Sequence variants of a minibinder against dihydroneopterin aldolase

The binder covers the C-terminal strand of dihydroneopterin aldolase from Gallionellaceae, together with the loop leading into it and parts of the neighbouring strands and a helix. This surface offers backbone groups for strand pairing and aliphatic side chains flanked by arginines and acidic residues.

Target sequence: MPHVQRHEGIKLFAIIGVYEWEREAVRPLVFDVQLASERPLDLDRVEVAGRLSDWLIPCRYRLLEAQAEYLAQCMFRHWACSRVVLGIEKPGALGELARVGIRIARTR

Starting binder, 88 residues: LKEKVEKHIKRVIKSDREVLKENPKLKMRLLYFKDKPIRFDGEKLFGDYILIQIIDEDGNILTELTIFFEKYHPEIEELAKEYKKLIQ

Folding the sequences together gives this model.
């Protein structure tokens, strides 16, 4: 029986984007993390957010897709999870008129 | 708005096509929804949105990019129709 945990609305900051102004400062991102495992992982929101924050420090990706893939692989390497569903929203990516996000689903 | 959105769609399609080139059994799909619910940013929202997806042979969504709009923009609806046809 798989164990599933979900941590929604984790707000962190990272460098992400293709435009020069996007690369000059960190920007807010909102994360939705779902982990599936065969055994309990005993993770809480604070630990999940802290690990994401640490993994984001070196990130300078242009596209959300690449950043999401990197983070999913970090989760597989660090936690004994068998499946990851990761959502990332980049507020203000297309100005005030649109919001952009990605959601990936990966199985080990 | 239209120009920025179109540039973003083009970048995503280009990136997705590289994935499909290495994984020929995967497919790309563009969907447009008008005044519909979506779970986004950890919350439930209502509005218009474009989804650009990579799906596997079984129909599972492996990657889904969302562009969400709080207001209706007829130029975005037309843009979505254009690119849906383009990637078919």

In the starting design, binder L62, E64, T66 and F68, all in strand 3, form backbone hydrogen bonds with target A105, R103, G101 and R99, respectively. The binder's helix 1, strand 1 and the turn into strand 2 add side-chain contacts around this pairing.

All structures are predicted, and each mutation's effect is inferred from the computed interface rather than measured. Every trial alters the template, meaning the best design so far, and is compared with it.

Trial 1. E64→Y replaces a strand 3 glutamate whose backbone pairs with target R103. For this mutation, predicted binding to the target is lower, and the starting design remains the template. The tyrosine keeps the pairing and rests against R103, while binder I67 gains contact with target V100 and binder L65 parts from target I102. These mixed changes do not clearly explain the loss.

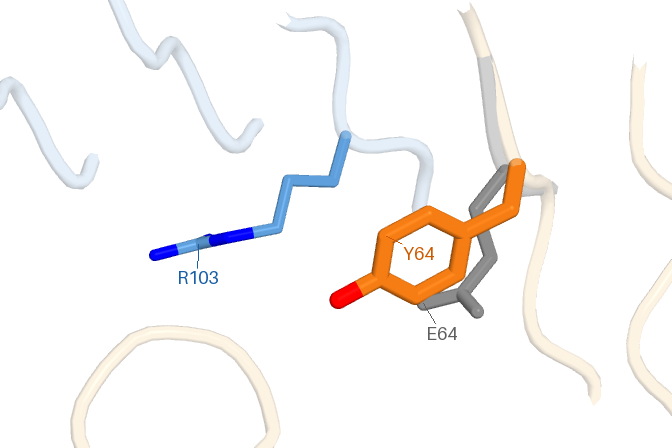
Binder E64→Y beside target R103, with the old side chain in gray, the new one in orange and the target residue in blue. These views use one predicted model apiece and draw its polar contacts as dashes; the description keeps to bonds found in a majority of the models.

Trial 2. T63→I alters a strand 3 threonine that lies against target I102 and I104 and hydrogen-bonds to target R106. With isoleucine installed, the binder is predicted to be equivalent to the template, which is retained. The hydrophobic contacts at this position survive, but the hydrogen bond goes, as does the contact of binder L65 with target I102. The hydroxyl therefore seems dispensable.

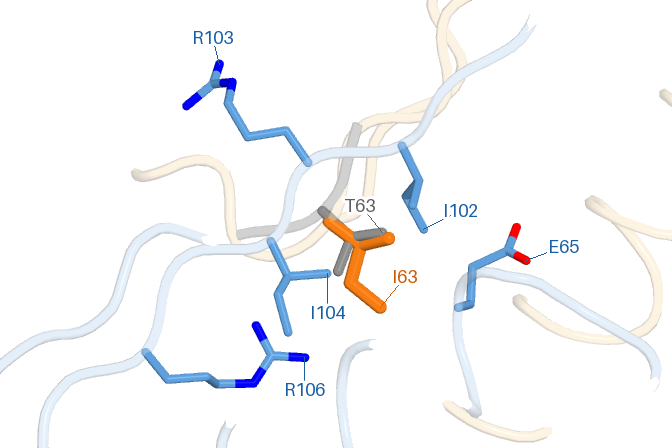
Binder T63→I with target I102, I104 and R106.

Trial 3. T63→E places a charge at the same site, where threonine meets target I102, I104 and R106. This variant keeps its predicted affinity and is not adopted. The glutamate still touches both isoleucines but approaches the like charge of target E65, while binder E64 gains a salt bridge to target R103. The electrostatic changes may offset each other.

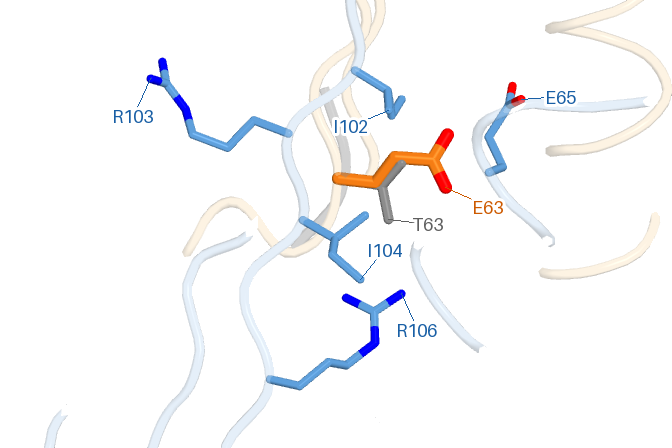
Binder T63→E with target E65, I102, R103 and I104.

Trial 4. E64→D shortens the acidic residue paired with target R103. Modelled binding holds steady, and the template is unchanged. Aspartate preserves the backbone pairing, which requires no particular side-chain length. Binder L65 again leaves target I102, so that separation alone is unlikely to account for the tyrosine result.

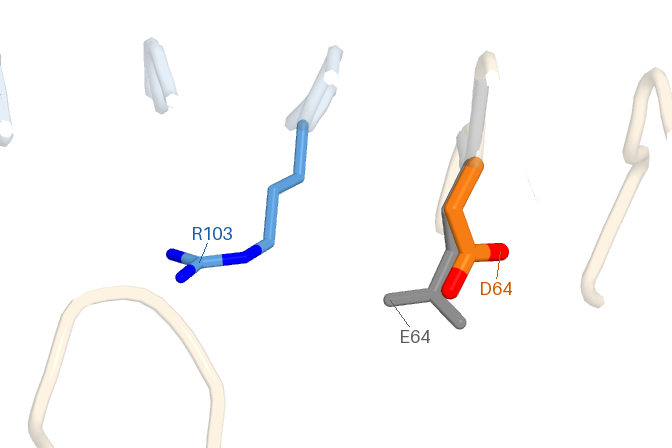
Binder E64→D opposite target R103.

Trial 5. T63→L puts a larger, nonpolar residue in place of the threonine contacting target I102, I104 and R106. With leucine in place, the design is expected to bind equally well, and the template stands. Leucine lies against target E65 and I104, giving up the I102 contact and the hydrogen bond. Contact with I104 is common to all these position 63 variants, and the site appears otherwise undemanding.

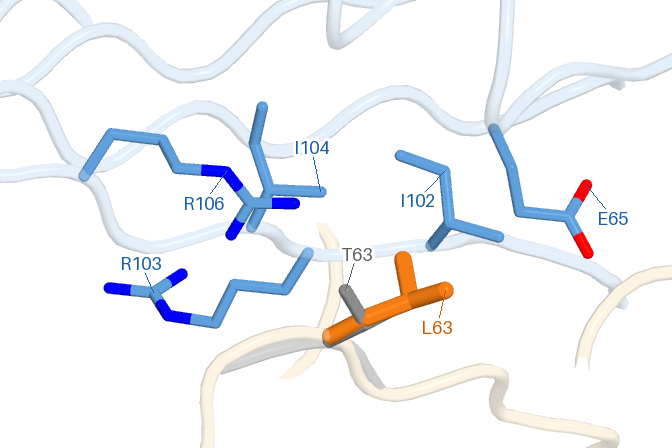
Binder T63→L with target E65, I102, I104 and R106.

Trial 6. F40→V shrinks a strand 1 phenylalanine whose ring spans target E89, R99, V100 and G101. The variant loses affinity in the prediction and is set aside. Valine reaches only R99. Binder D41 also stops packing against target E89, and binder E43 loses its salt bridge to target R99, although binder V12 now meets target E65. Valine is probably too short to cover the surface beneath the ring.

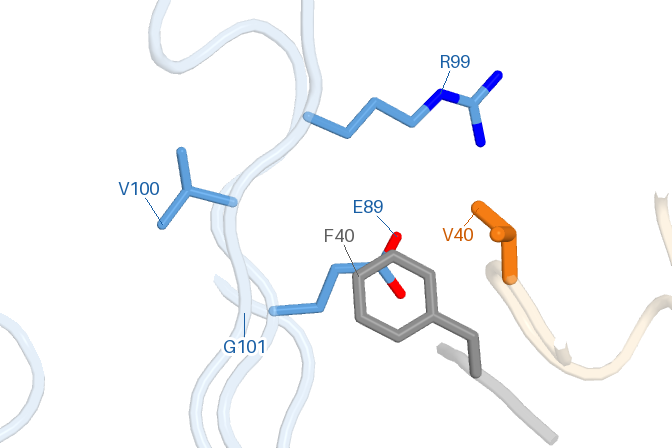
Binder F40→V with target E89, R99, V100 and G101.

Trial 7. H8→E changes a helix 1 histidine that rests on target V100. For this mutation, computed binding is about level, and histidine stays. The glutamate only grazes V100, but a salt bridge appears between binder R11 and target E65, which may compensate for the reduced packing.

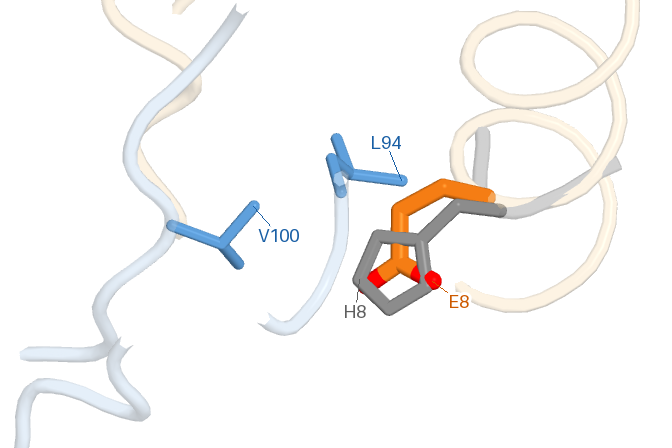
Binder H8→E near target L94 and V100.

Trial 8. E64→M removes the charge from the strand 3 residue paired with target R103. With methionine installed, the modelled binder matches the template and does not replace it. The backbone pairing persists and no contacts are added. Since glutamate, aspartate and methionine fare alike, the penalty for tyrosine more plausibly reflects its bulky ring than its lack of charge.

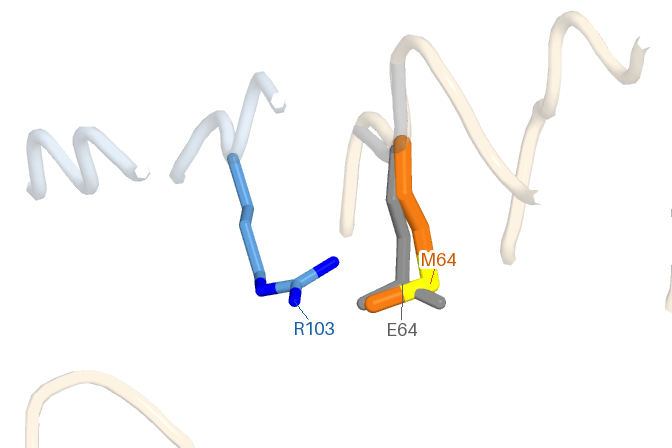
Binder E64→M opposite target R103.

Trial 9. F33→L alters a strand 1 residue with no consistent target contact. The variant retains its predicted affinity and is not carried forward. Leucine also stays clear of the target, but contacts shift elsewhere. Binder I38 and E70 engage target R99, and binder T66 adds a hydrogen bond to the target G101 backbone. Binder F40 loses packing with target V100 and G101, as does binder D41 with target E89. Gains and losses may roughly balance.

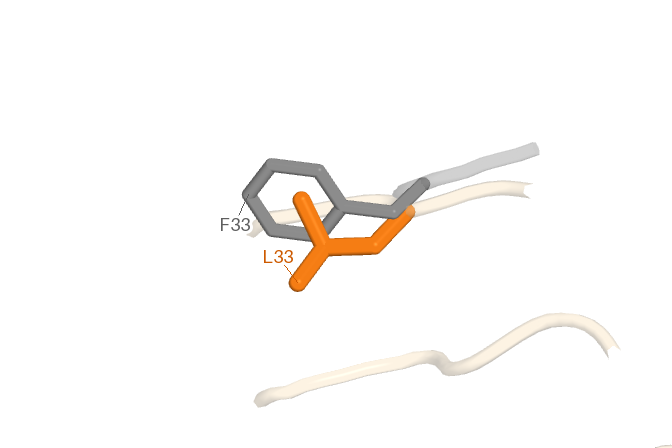
Binder F33→L, with no target residue near enough to be drawn.

Trial 10. F69→L replaces a strand 3 ring that sits against target A98. Predicted binding is essentially unchanged, so phenylalanine is kept. Leucine makes only glancing contact with target L97 and A98, which suggests that close packing from this position contributes little.

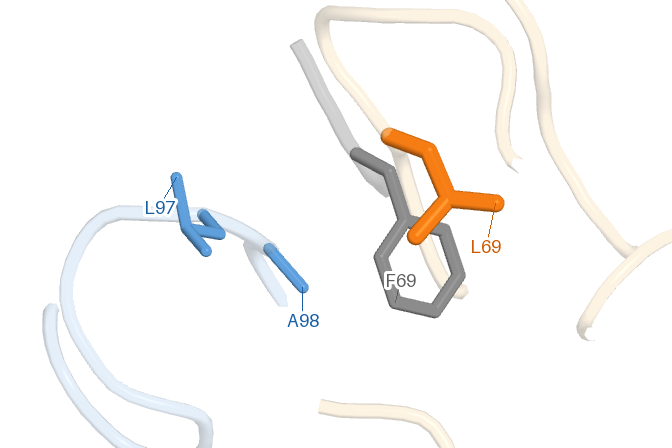
Binder F69→L beside target L97 and A98.

Trial 11. S15→V changes a helix 1 serine that scarcely reaches target L63. With valine installed, the design is predicted to be a superior binder, and it becomes the template. Valine packs against that leucine. Exchanging a small polar side chain for a branched aliphatic one probably buries hydrophobic surface that serine leaves uncovered.

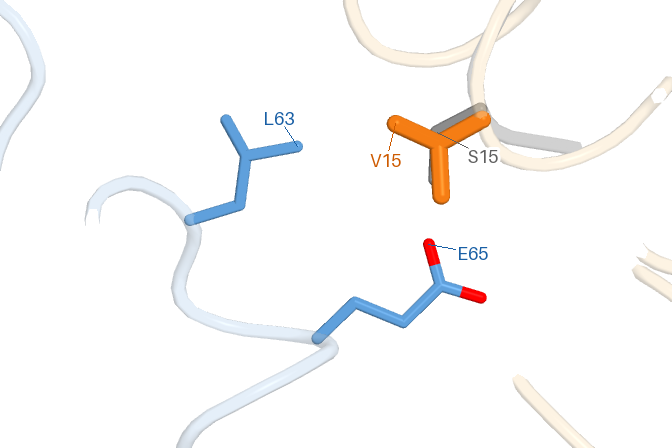
Binder S15→V with target L63 and E65.

Trial 12. D41→G removes the side chain of an aspartate in the loop after strand 1. In the template it contacts target V30 and E89, with its charge close to those of target D32 and E89. The variant gains predicted affinity and becomes the template, retaining V15. Glycine hardly touches these residues, but the backbone of binder G42 now hydrogen-bonds to target D32. Relief of charge repulsion is a likely cause, and the flexibility of glycine may also help the loop approach.

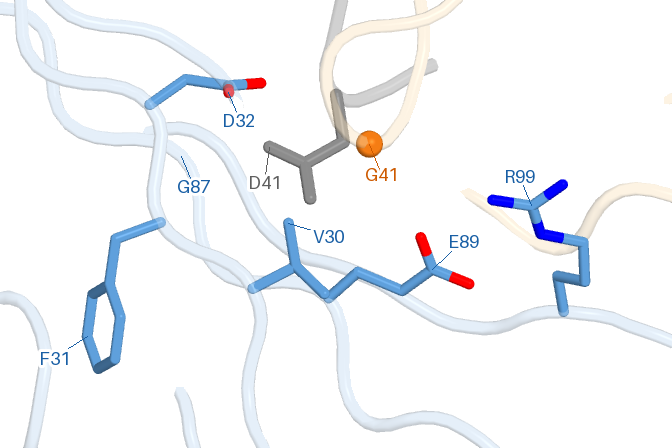
Binder D41→G with target V30, D32, E89 and R99.

Trial 13. F68→G strips the ring from a strand 3 residue that both pairs with and packs against target R99. For this mutation, computed binding is lower, and F68 is retained. The backbone pairing survives, but the ring's packing is lost, and a new contact between binder L45 and target R99 apparently cannot replace it. Glycine also tends to destabilize strands, which may add to the cost.

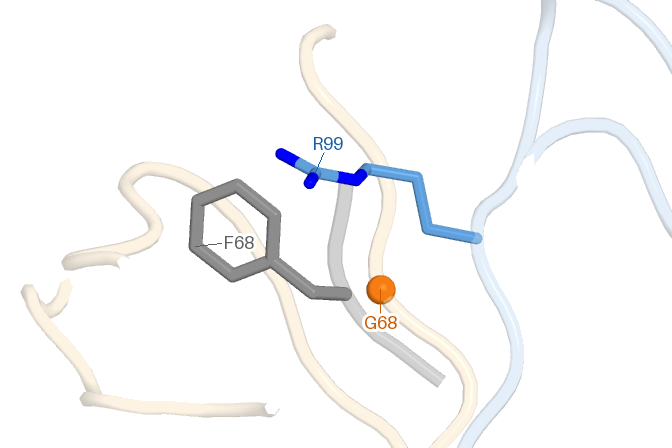
Binder F68→G opposite target R99.

Trial 14. F40→D substitutes a short acid for the strand 1 ring covering target E89, R99, V100 and G101. With aspartate installed, the design is predicted to be a far inferior binder and is dropped. The packing disappears, and the new carboxylate lies near target E89. Binder G42 loses its hydrogen bond to target D32, and binder E70 replaces E43 as the salt-bridge partner of target R99. Binder R11 moves from target L63 to V18, and binder L65 meets target V100. Charge repulsion on top of lost packing would explain a larger penalty than that for valine.

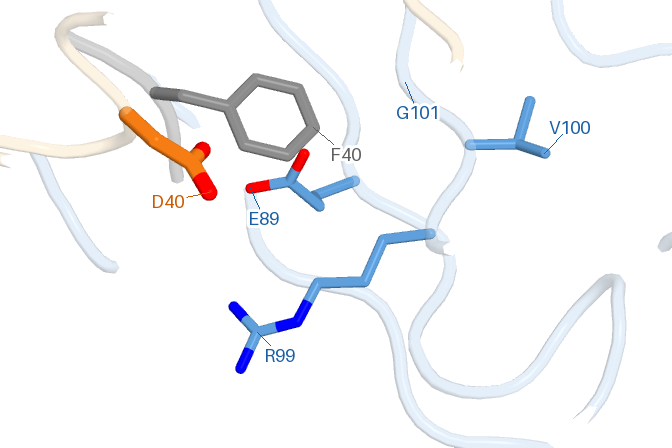
Binder F40→D with target E89, R99, V100 and G101.

Trial 15. L65→H alters a strand 3 leucine that, in the current template, only brushes target E65, G101 and I102. The variant gains affinity in the model and becomes the template, carrying V15 and G41 with it. Histidine hydrogen-bonds to target E65 and fits against both E65 and I102, and binder V15 now contacts that glutamate too. The imidazole probably suits this boundary between charged and nonpolar surface because it combines a flat packing face with a hydrogen-bond donor.

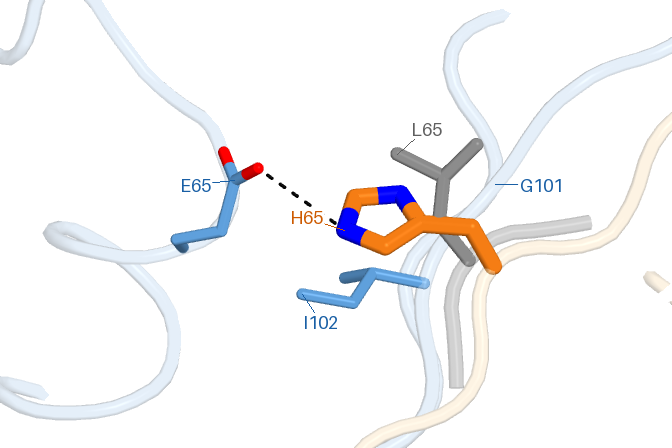
Binder L65→H with target E65, G101 and I102.

Trial 16. V5→K introduces a long, charged side chain in helix 1, where valine lightly touches target L94. Predicted binding falls, and valine stays. Lysine lies against target L97. Binder E70 gains contact with target E96 and backbone pairing with L97, while binder F69 leaves target A98. The contacts give no clear explanation, though a charge may be poorly accommodated beside the leucines of this target loop.

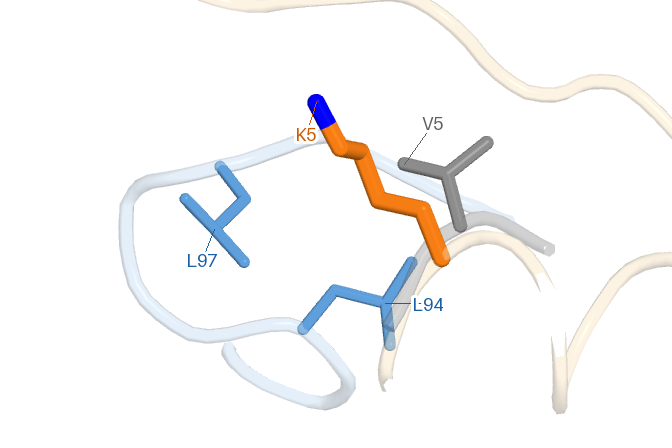
Binder V5→K near target L94 and L97.

Trial 17. F68→Y adds a hydroxyl to the strand 3 ring lying against target R99. With tyrosine installed, the binder is expected to be equivalent, and the template is kept. Both backbone pairing and side-chain packing persist. Together with the glycine result, this suggests that the ring is useful against the arginine and that the hydroxyl matters little.

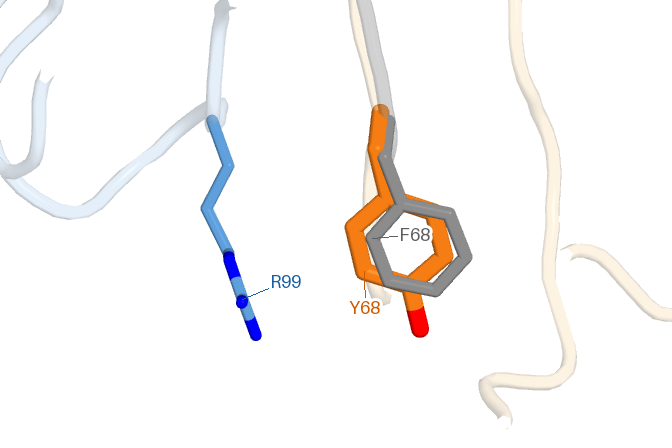
Binder F68→Y opposite target R99.

Trial 18. G42→K adds a side chain to the loop glycine whose backbone hydrogen-bonds to target D32. The variant keeps its computed affinity and is not adopted. Lysine trades that bond for packing against target E8 and G9. Binder E43 also comes near the like charge of target E89, and binder I67 loses contact with target V100. The new packing may just compensate for these changes.

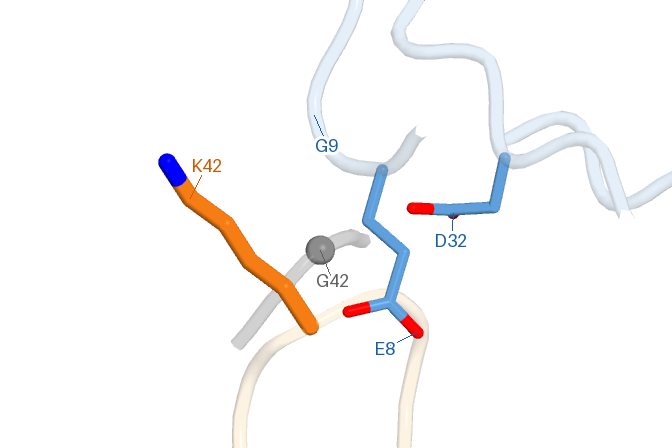
Binder G42→K with target E8, G9 and D32.

The best design in the series is that of trial 15, which combines S15→V, D41→G and L65→H. Its predicted binding is far better than that of the starting design, and its interface is modelled with confidence.

Final binder: LKEKVEKHIKRVIKVDREVLKENPKLKMRLLYFKDKPIRFGGEKLFGDYILIQIIDEDGNILTEHTIFFEKYHPEIEELAKEYKKLIQ

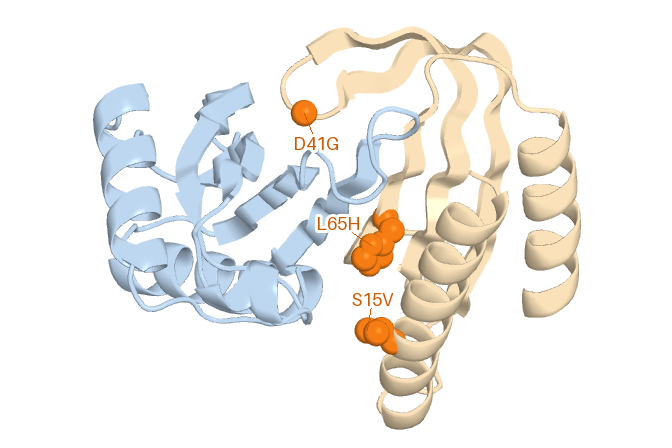
The whole final complex, with the target in pale blue, the binder in pale orange and the side chains that differ from the start as orange spheres.

For this target, the predictions favor a binder strand that pairs through positions 62, 64, 66 and 68 with the target strand from A105 to R99, supported by aromatic side chains near target R99. Binder position 40 does best with phenylalanine spread over target E89 and R99 to G101, while position 68 accepts phenylalanine or tyrosine. Around target L63 and E65, the preferred binder residues are a small hydrophobic one such as valine at 15 and a histidine at 65 that can both pack and hydrogen-bond. Facing target D32 and E89, glycine is preferred to aspartate at binder position 41. In the final model, salt bridges also join binder R11, R39, E43 and E64 to target E65, E8, R99 and R103, respectively, although their individual importance is not established.

Binder position 63 tolerates varied side chains, and positions 8, 33, 42 and 69 each accept the substitution tried. The predictions disfavor a small side chain at binder position 40, glycine at 68, tyrosine at 64 and lysine at 5. Above all, they favor keeping acidic residues out of binder positions 40 and 41, next to the target's own acidic patch.